# Mutating a minibinder against a Hyphomicrobiales acyltransferase

The target is an acyltransferase from Hyphomicrobiales.

Target sequence: MNIFGDRNRCRIGHNGYIHGSLQVFAHEGRIEIGDWFYLGPGSTVWSSDPTGIQIGNRVLVSWGAHIHDTNSHPLDANARFRQTEEILLRGHPRIDPGIRSAPIVIGDDVWIGTGAMVMRGVTIGARSIIGARAIVRQDVPEDGYVPSPASDNI

Starting binder: MEKYPPIVSSKTFKMLDKIAEEYGLEPLSIQIEDNKLIFNFYKGNKPVSIEADSLTEEERKRYEQ

Predicted structure:
């Protein structure tokens, strides 16, 4: 048994349905999800942060929404190309130089609208509604509402 | 319970590692998509994916231990 290699890093409660894609990366990543979780088609929950992503009960993630605790690729252009070169030549890297991660917390009864994105390090309070195609870069309080972008009429 | 998400546990990660070892693959991730459990790997620079449901009962028992 590996003291530091306990890989029981993904827990999903009862009565959920994962139609989209949920992925825990082998080097680091942690996903904990409560009961009655729905992940709609085309939606993703991907984790490479050691604290990872925590999602409460009765959370509905509509279609094409993305919840990632990383920014996927380095911001520095040279570092980003070196990562691309590594991927093309040797496959997805096990060590993630230059990529930033931060944990995500989503409270109970949250509704994530179609095409919305939840950025790394965000906490969304219980019962909040995230509008379609919203990009959530900041914490959302309980009972919050993040409207859809670029629309005067919802 | 066939319509509910598969459980991902320490056993599941042990399976990922055992499959990787047996076939000379590099483990990448455990994925759930369409309520199906998928093991992702690399062989050199080529991605390889194996659905858990494609394993025989003998293979499942072997990799779970």
């Amino acid at each position: 048994m590996n003291i530091f290699g306990d890989r029981n890093r993904c827990r999903i409660g009862h009565n959920g349905y994962i139609h989209g894609s949920l992925q825990v990366f082998a080097h680091e990543g942690r996903i904990e999800i409560g009961d009655w979780f729905y992940l709609g088609p085309g939606s993703t929950v991907w984790s490479s942060d050691p604290t990872g992503i925590q999602i409460g009960n009765r959370v509905l993630v509509s279609w094409g929404a993305h919840i990632h605790d990383t920014n996927s690729h380095p911001l520095d252009a040279n570092a980003r190309f070196r990562q691309t070169e590594e991927i093309l030549l040797r496959g997805h890297p096990r060590i993630d130089p230059g990529i930033r991660s931060a944990p995500i917390v989503i409270g109970d009864d949250v509704w994530i609208g179609t095409g919305a994105m939840v950025m790394r390090g965000v906490t969304i309070g219980a019962r909040s509604i995230i509008g379609a195609r919203a990009i959530v870069r900041q914490d959302v309080p309980e009972d919050g509402y993040v409207p859809s972008p670029a629309s005067d009429n919802i | 319970m066939e319509k509910y998400p598969p459980i991902v546990s320490s056993k599941t990660f042990k399976m990922l590692d055992k499959i990787a070892e047996e076939y000379g693959l590099e483990p990448l991730s455990i994925q759930i998509e369409d309520n199906k459990l998928i093991f992702n790997f690399y062989k050199g620079n080529k991605p390889v994916s194996i659905e858990a449901d494609s394993l025989t009962e003998e293979e499942r028992k072997r990799y779970e231990q």

Every structure and binding outcome here comes from computation rather than experiment.

## Design 1: L28I

Q: Binder Leu28 lies in the first strand. Its contacts are unknown because the starting binder, our first reference, cannot be placed reliably on the target. Is L28I predicted to strengthen or weaken binding?

A: Neither; predicted binding stays about the same, and the reference stands. Ile28 rests against target Phe25 and forms a backbone hydrogen bond with Ala26, without evident benefit.

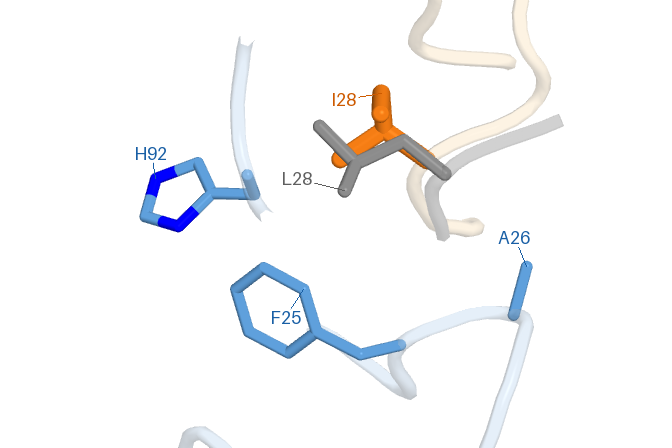
L28I near target Phe25, Ala26 and His92, with the old side chain gray, the new one orange and target residues blue. In every panel, a dashed line is a polar contact in that particular model; the text goes by what most predictions agree on, which may be fewer bonds.

## Design 2: Q31F

Q: Binder Gln31, in the same strand, also has no assignable contacts. What would you expect Q31F to do to binding?

A: Probably weaken it, by the prediction, so it is dropped. Placement remains uncertain, leaving no contacts to explain why.

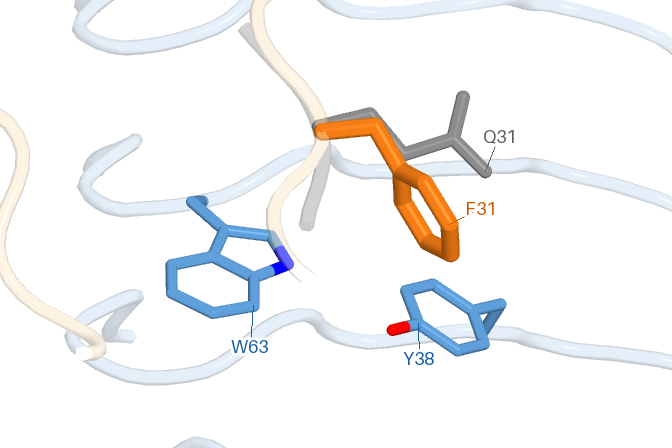
Q31F near target Tyr38 and Trp63, with the old binder laid onto the new pose.

## Design 3: P5I

Q: Binder Pro5 sits in a loop, with no known partners. What does P5I do to predicted affinity?

A: It raises it, and this design becomes the reference. Ile5 nestles against target Ile12, Gly16, Tyr17 and Ile18. A branched hydrocarbon on this largely hydrophobic patch probably helps anchor the binder.

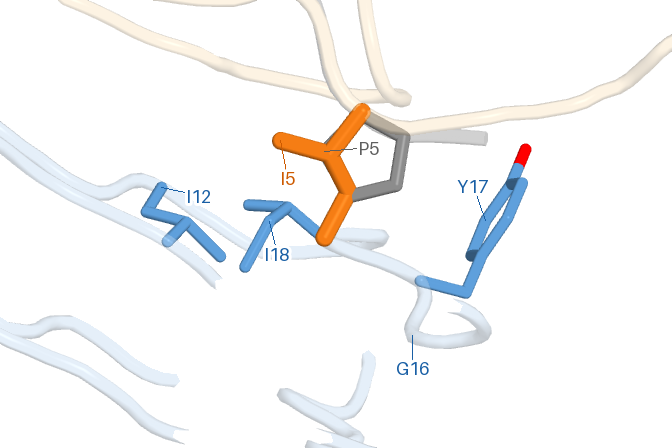
P5I beside target Ile12, Gly16, Tyr17 and Ile18.

## Design 4: S9Q/S29D/D34N

Q: In the binder's loops, Ser9 grazes target Asn8, while Asp34 hydrogen-bonds to target His19 and the Ile18 backbone. Strand residue Ser29 hydrogen-bonds to target Gln23 and touches Phe25. Is S9Q/S29D/D34N predicted to strengthen or weaken binding?

A: It is predicted to weaken it greatly and is discarded. The binder no longer has a reliable placement. Disrupted hydrogen bonds may contribute, but no single mutation can be blamed.

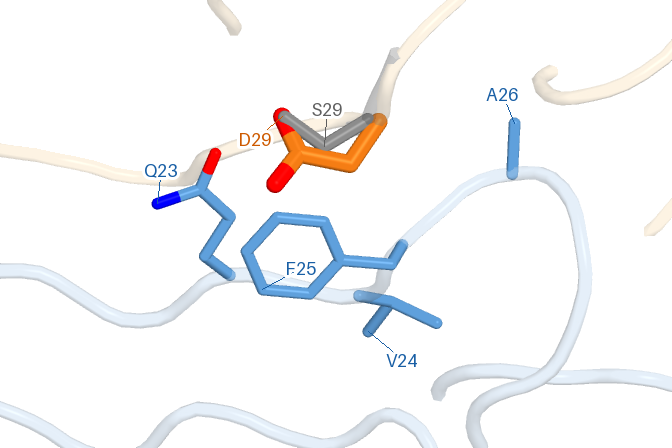
S29D, laid onto the earlier pose, near target Gln23, Val24, Phe25 and Ala26.

## Design 5: D34H

Q: Binder Asp34 bonds to target His19 and Ile18. What would you expect D34H to do to binding?

A: The prediction is weaker binding, so aspartate stays. His34 keeps the backbone bond to target Ile18 but merely leans on His19, suggesting that the lost hydrogen bond matters.

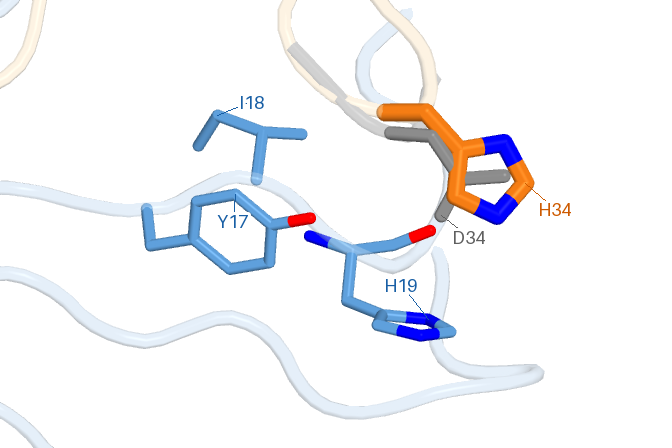
D34H beside target Tyr17, Ile18 and His19.

## Design 6: N35G

Q: Binder loop residue Asn35 touches target Tyr17 and hydrogen-bonds to the Ile18 backbone. What does N35G do to predicted affinity?

A: It reduces it and is not kept. Gly35 makes no lasting contact, and binder Ile32 loses its packing against target Ile18. Glycine probably loosens the loop as well as removing a useful side chain.

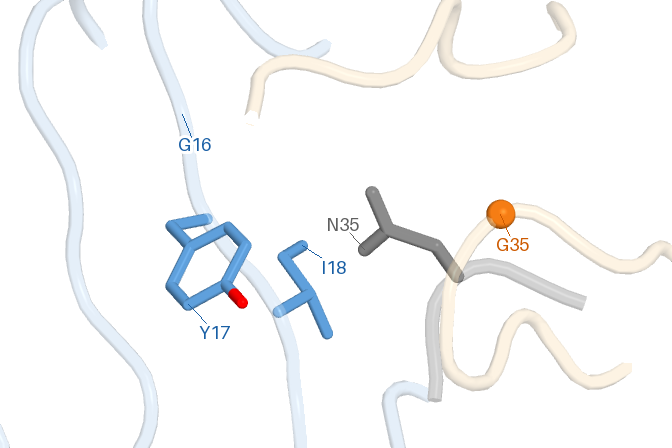
N35G beside target Gly16, Tyr17 and Ile18.

## Design 7: L28I/Y42F/G44H

Q: Binder Leu28 touches target Phe25 and pairs with the Ala26 backbone. Second-strand Tyr42 meets target Gly91 and His92, and loop residue Gly44 brushes target Arg90 and Gly91. Is L28I/Y42F/G44H predicted to strengthen or weaken binding?

A: It is predicted to weaken it sharply, leaving no dependable pose, so the reference holds. L28I alone is roughly neutral, but in a different background, so the cause remains unresolved.

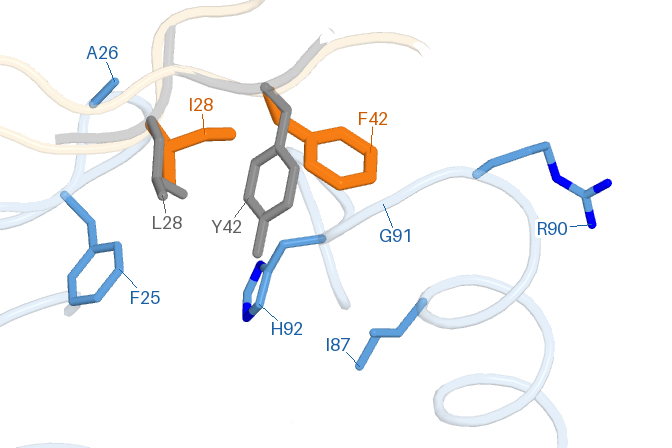
L28I and Y42F, laid onto the earlier pose, near target Phe25, Ala26, Gly91 and His92.

## Design 8: S10D/E26A/P27K

Q: Binder Ser10, in the first helix, bonds through its backbone to target Asn8. Strand residues Glu26 and Pro27 skim target Arg94, and Pro27 also skims target Ala26. What would you expect of S10D/E26A/P27K?

A: Stronger predicted binding, making this the reference. Asp10 forms a salt bridge with target Arg7 and backbone bonds to Asp6 and Arg7. Binder Val8 gains backbone bonds to target Arg9 and Cys10, and binder Ser9 bonds to target Asp6.

Binder Ala26 has no steady partner, while Asp10 and Lys27 approach like charges on target Asp6 and Arg94, respectively. The new bonds plausibly outweigh that repulsion, though no mutation is isolated here.

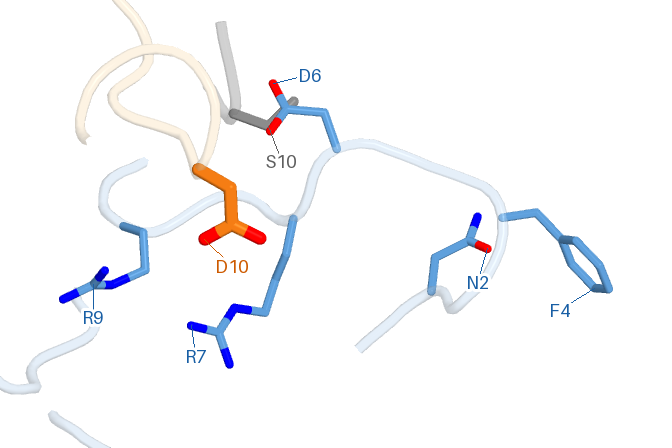
S10D near target Asp6, Arg7 and Arg9.

## Design 9: N35Y

Q: In this reference, binder Asn35 hydrogen-bonds to the backbone of target Ile18. What does N35Y do to predicted affinity?

A: It raises it and is carried forward. Tyr35 bonds to the backbones of target Gly16 and Ile18 and lies against Tyr17, Ile18 and His19. Its ring and hydroxyl seem to combine packing with polar contact, which glycine cannot offer.

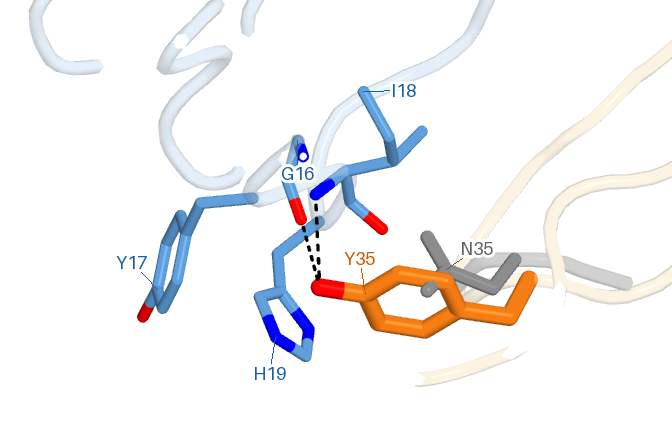
N35Y beside target Gly16, Tyr17, Ile18 and His19.

## Design 10: S29M

Q: Binder Ser29 sits against target Gln23 and Phe25, hydrogen-bonding to the former. Is S29M predicted to strengthen or weaken binding?

A: It is predicted to weaken it greatly, so serine stays. Met29 touches both residues but lacks the hydrogen bond, and binder Leu28 loses contact with target His92. The site appears to suit a small hydroxyl side chain.

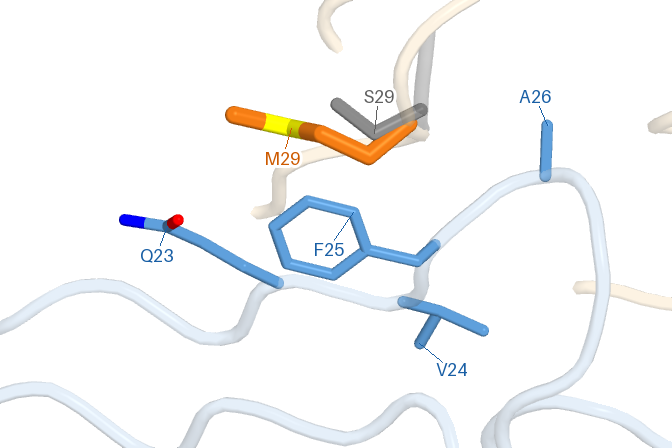
S29M beside target Gln23, Val24, Phe25 and Ala26.

## Design 11: E2D/S9A/K11E

Q: Binder loop residue Glu2 touches target His14 and Asn15, bonding to the latter's backbone. Binder Ser9 and the backbone of helical Lys11 bond to target Asp6. What would you expect of E2D/S9A/K11E?

A: Weaker predicted binding, so none is kept. Asp2 retains its bond but loses packing, and Ala9 and Glu11 no longer bond to target Asp6. Glu11 gains a salt bridge to target Arg7 as binder Asp10 loses its own. The acids may compete, but the mutations' effects cannot be separated.

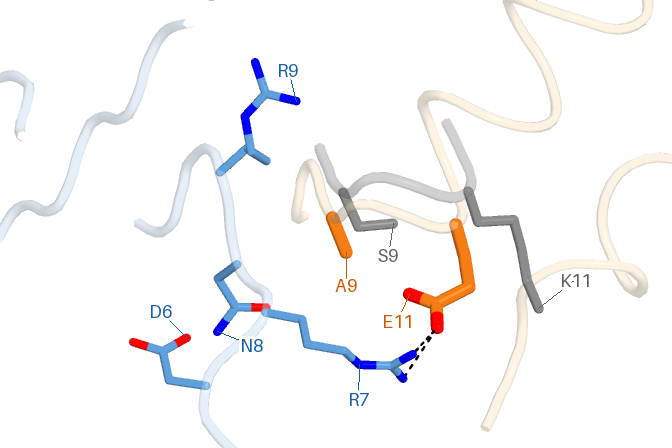
S9A and K11E near target Asp6, Arg7, Asn8 and Arg9.

## Design 12: L28Y

Q: Binder Leu28 contacts target Phe25 and His92 and pairs with the Ala26 backbone. What does L28Y do to predicted affinity?

A: It reduces it sharply, and leucine remains. Tyr28 keeps the backbone bond but rests on target Ala26 instead of Phe25 and His92. The ring is probably too bulky for leucine's niche.

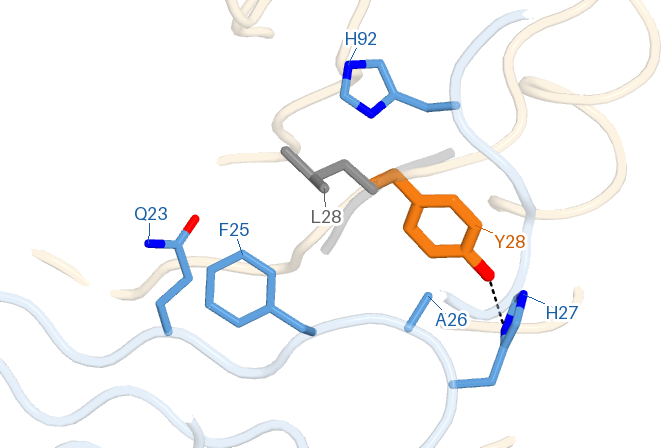
L28Y near target Phe25, Ala26 and His92.

## Design 13: I32F

Q: Binder Ile32, in the first strand, touches target Leu22 and pairs with its backbone. Is I32F predicted to strengthen or weaken binding?

A: It is predicted to weaken it greatly and is rejected. Phe32 additionally reaches target Ile12 and Ile18, but the binder shifts. Despite new contacts nearby, binder Ile5 loses its packing against target Ile12, and binder Val8 its backbone bonds. The ring may crowd out the binder's N-terminal segment.

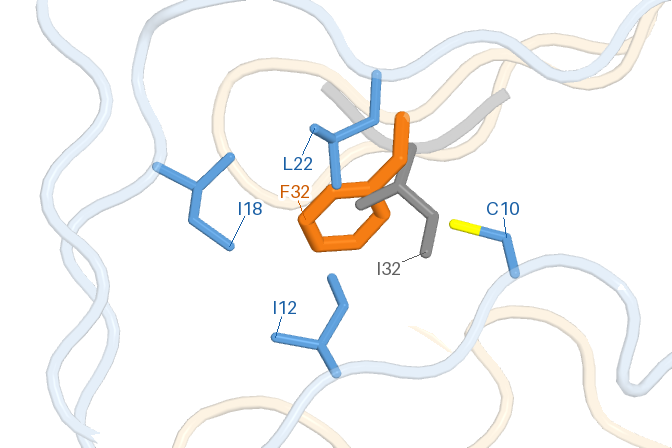
I32F among target Cys10, Ile12, Ile18 and Leu22.

## Design 14: V8L

Q: Binder loop residue Val8 makes backbone bonds with target Arg9 and Cys10 and leans on Cys10. What would you expect V8L to do to binding?

A: Weaken it, the prediction says, so valine stays. Leu8 keeps the same contacts, which leaves the result unexplained locally. Elsewhere, binder Leu28 and Tyr35 lose some packing while Ile7 and Asp10 gain some.

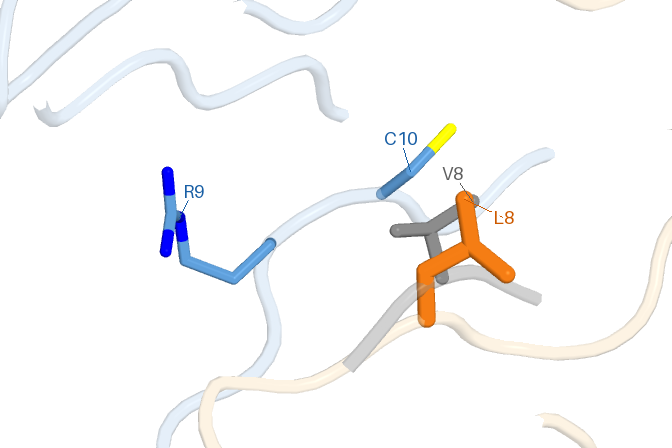
V8L beside target Arg9 and Cys10.

## Design 15: S29K

Q: Binder Ser29 still bonds to target Gln23 and touches Phe25. What does S29K do to predicted affinity?

A: It reduces it greatly, and the reference is unchanged. No trustworthy pose remains to inspect. Together with S29M and the design containing S29D, this suggests little tolerance for bulk or charge here.

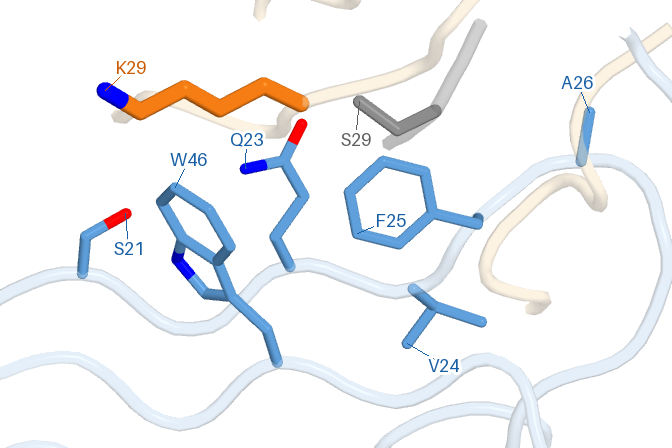
S29K, laid onto the earlier pose, near target Gln23, Phe25 and Trp46.

## Design 16: A26E

Q: Binder Ala26, in the first strand, has no persistent target contact. Is A26E, which restores the starting residue, predicted to strengthen or weaken binding?

A: It is predicted to strengthen it and joins the reference. Glu26 forms a salt bridge with target Arg94, the likely source of the gain. Design 8 therefore probably improves despite E26A.

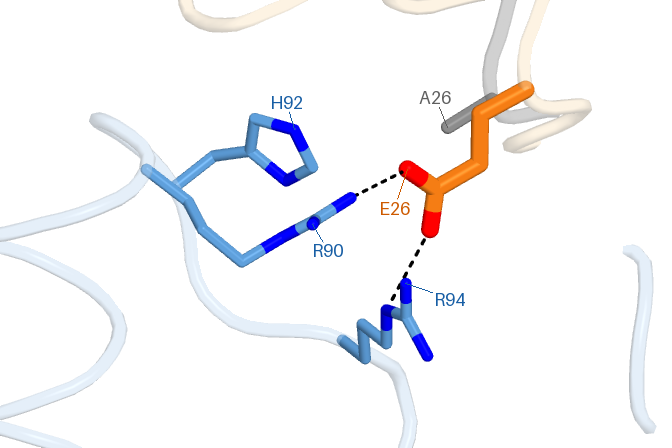
A26E near target Arg90, His92 and Arg94.

## The resulting binder

Design 16 is the best overall, carrying P5I/S10D/P27K/N35Y. Its predicted binding is far better than the start's, and its interface is confidently modelled.

Final sequence: MEKYIPIVSDKTFKMLDKIAEEYGLEKLSIQIEDYKLIFNFYKGNKPVSIEADSLTEEERKRYEQ

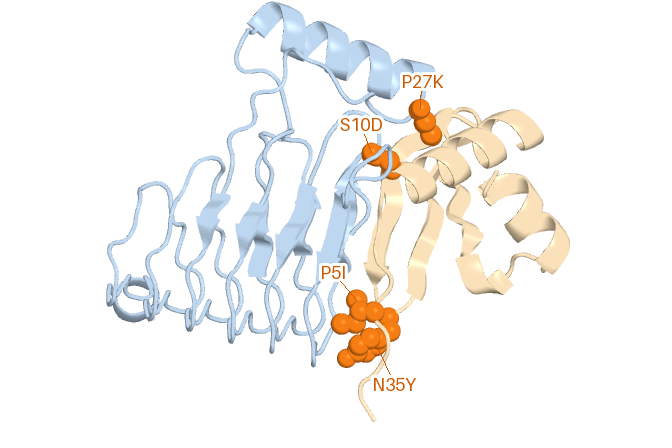
The final complex, with the target pale blue, the binder pale orange and side chains that differ from the start as orange spheres.

## What this target wants

The predictions favor a binder strand whose residues 28, 30 and 32 pair with the backbones of target Ala26, Val24 and Leu22. Along it, they prefer aliphatic Leu28 and Ile32, and a small Ser29 that hydrogen-bonds to target Gln23.

Around target Ile12 to His19, they favor the binder's hydrophobic Ile5, aromatic Tyr35 and hydrogen-bonding Asp34. Compact binder Val8 suits target Cys10, and acids at binder positions 10 and 26 complement target Arg7 and Arg94, although only Glu26 is tested alone.

They disfavor aromatic rings at binder positions 28 and 32, long or charged residues at 29, leucine at 8, histidine at 34 and glycine at 35. Extra bulk tends to lower predicted affinity when it displaces existing hydrogen bonds or packing.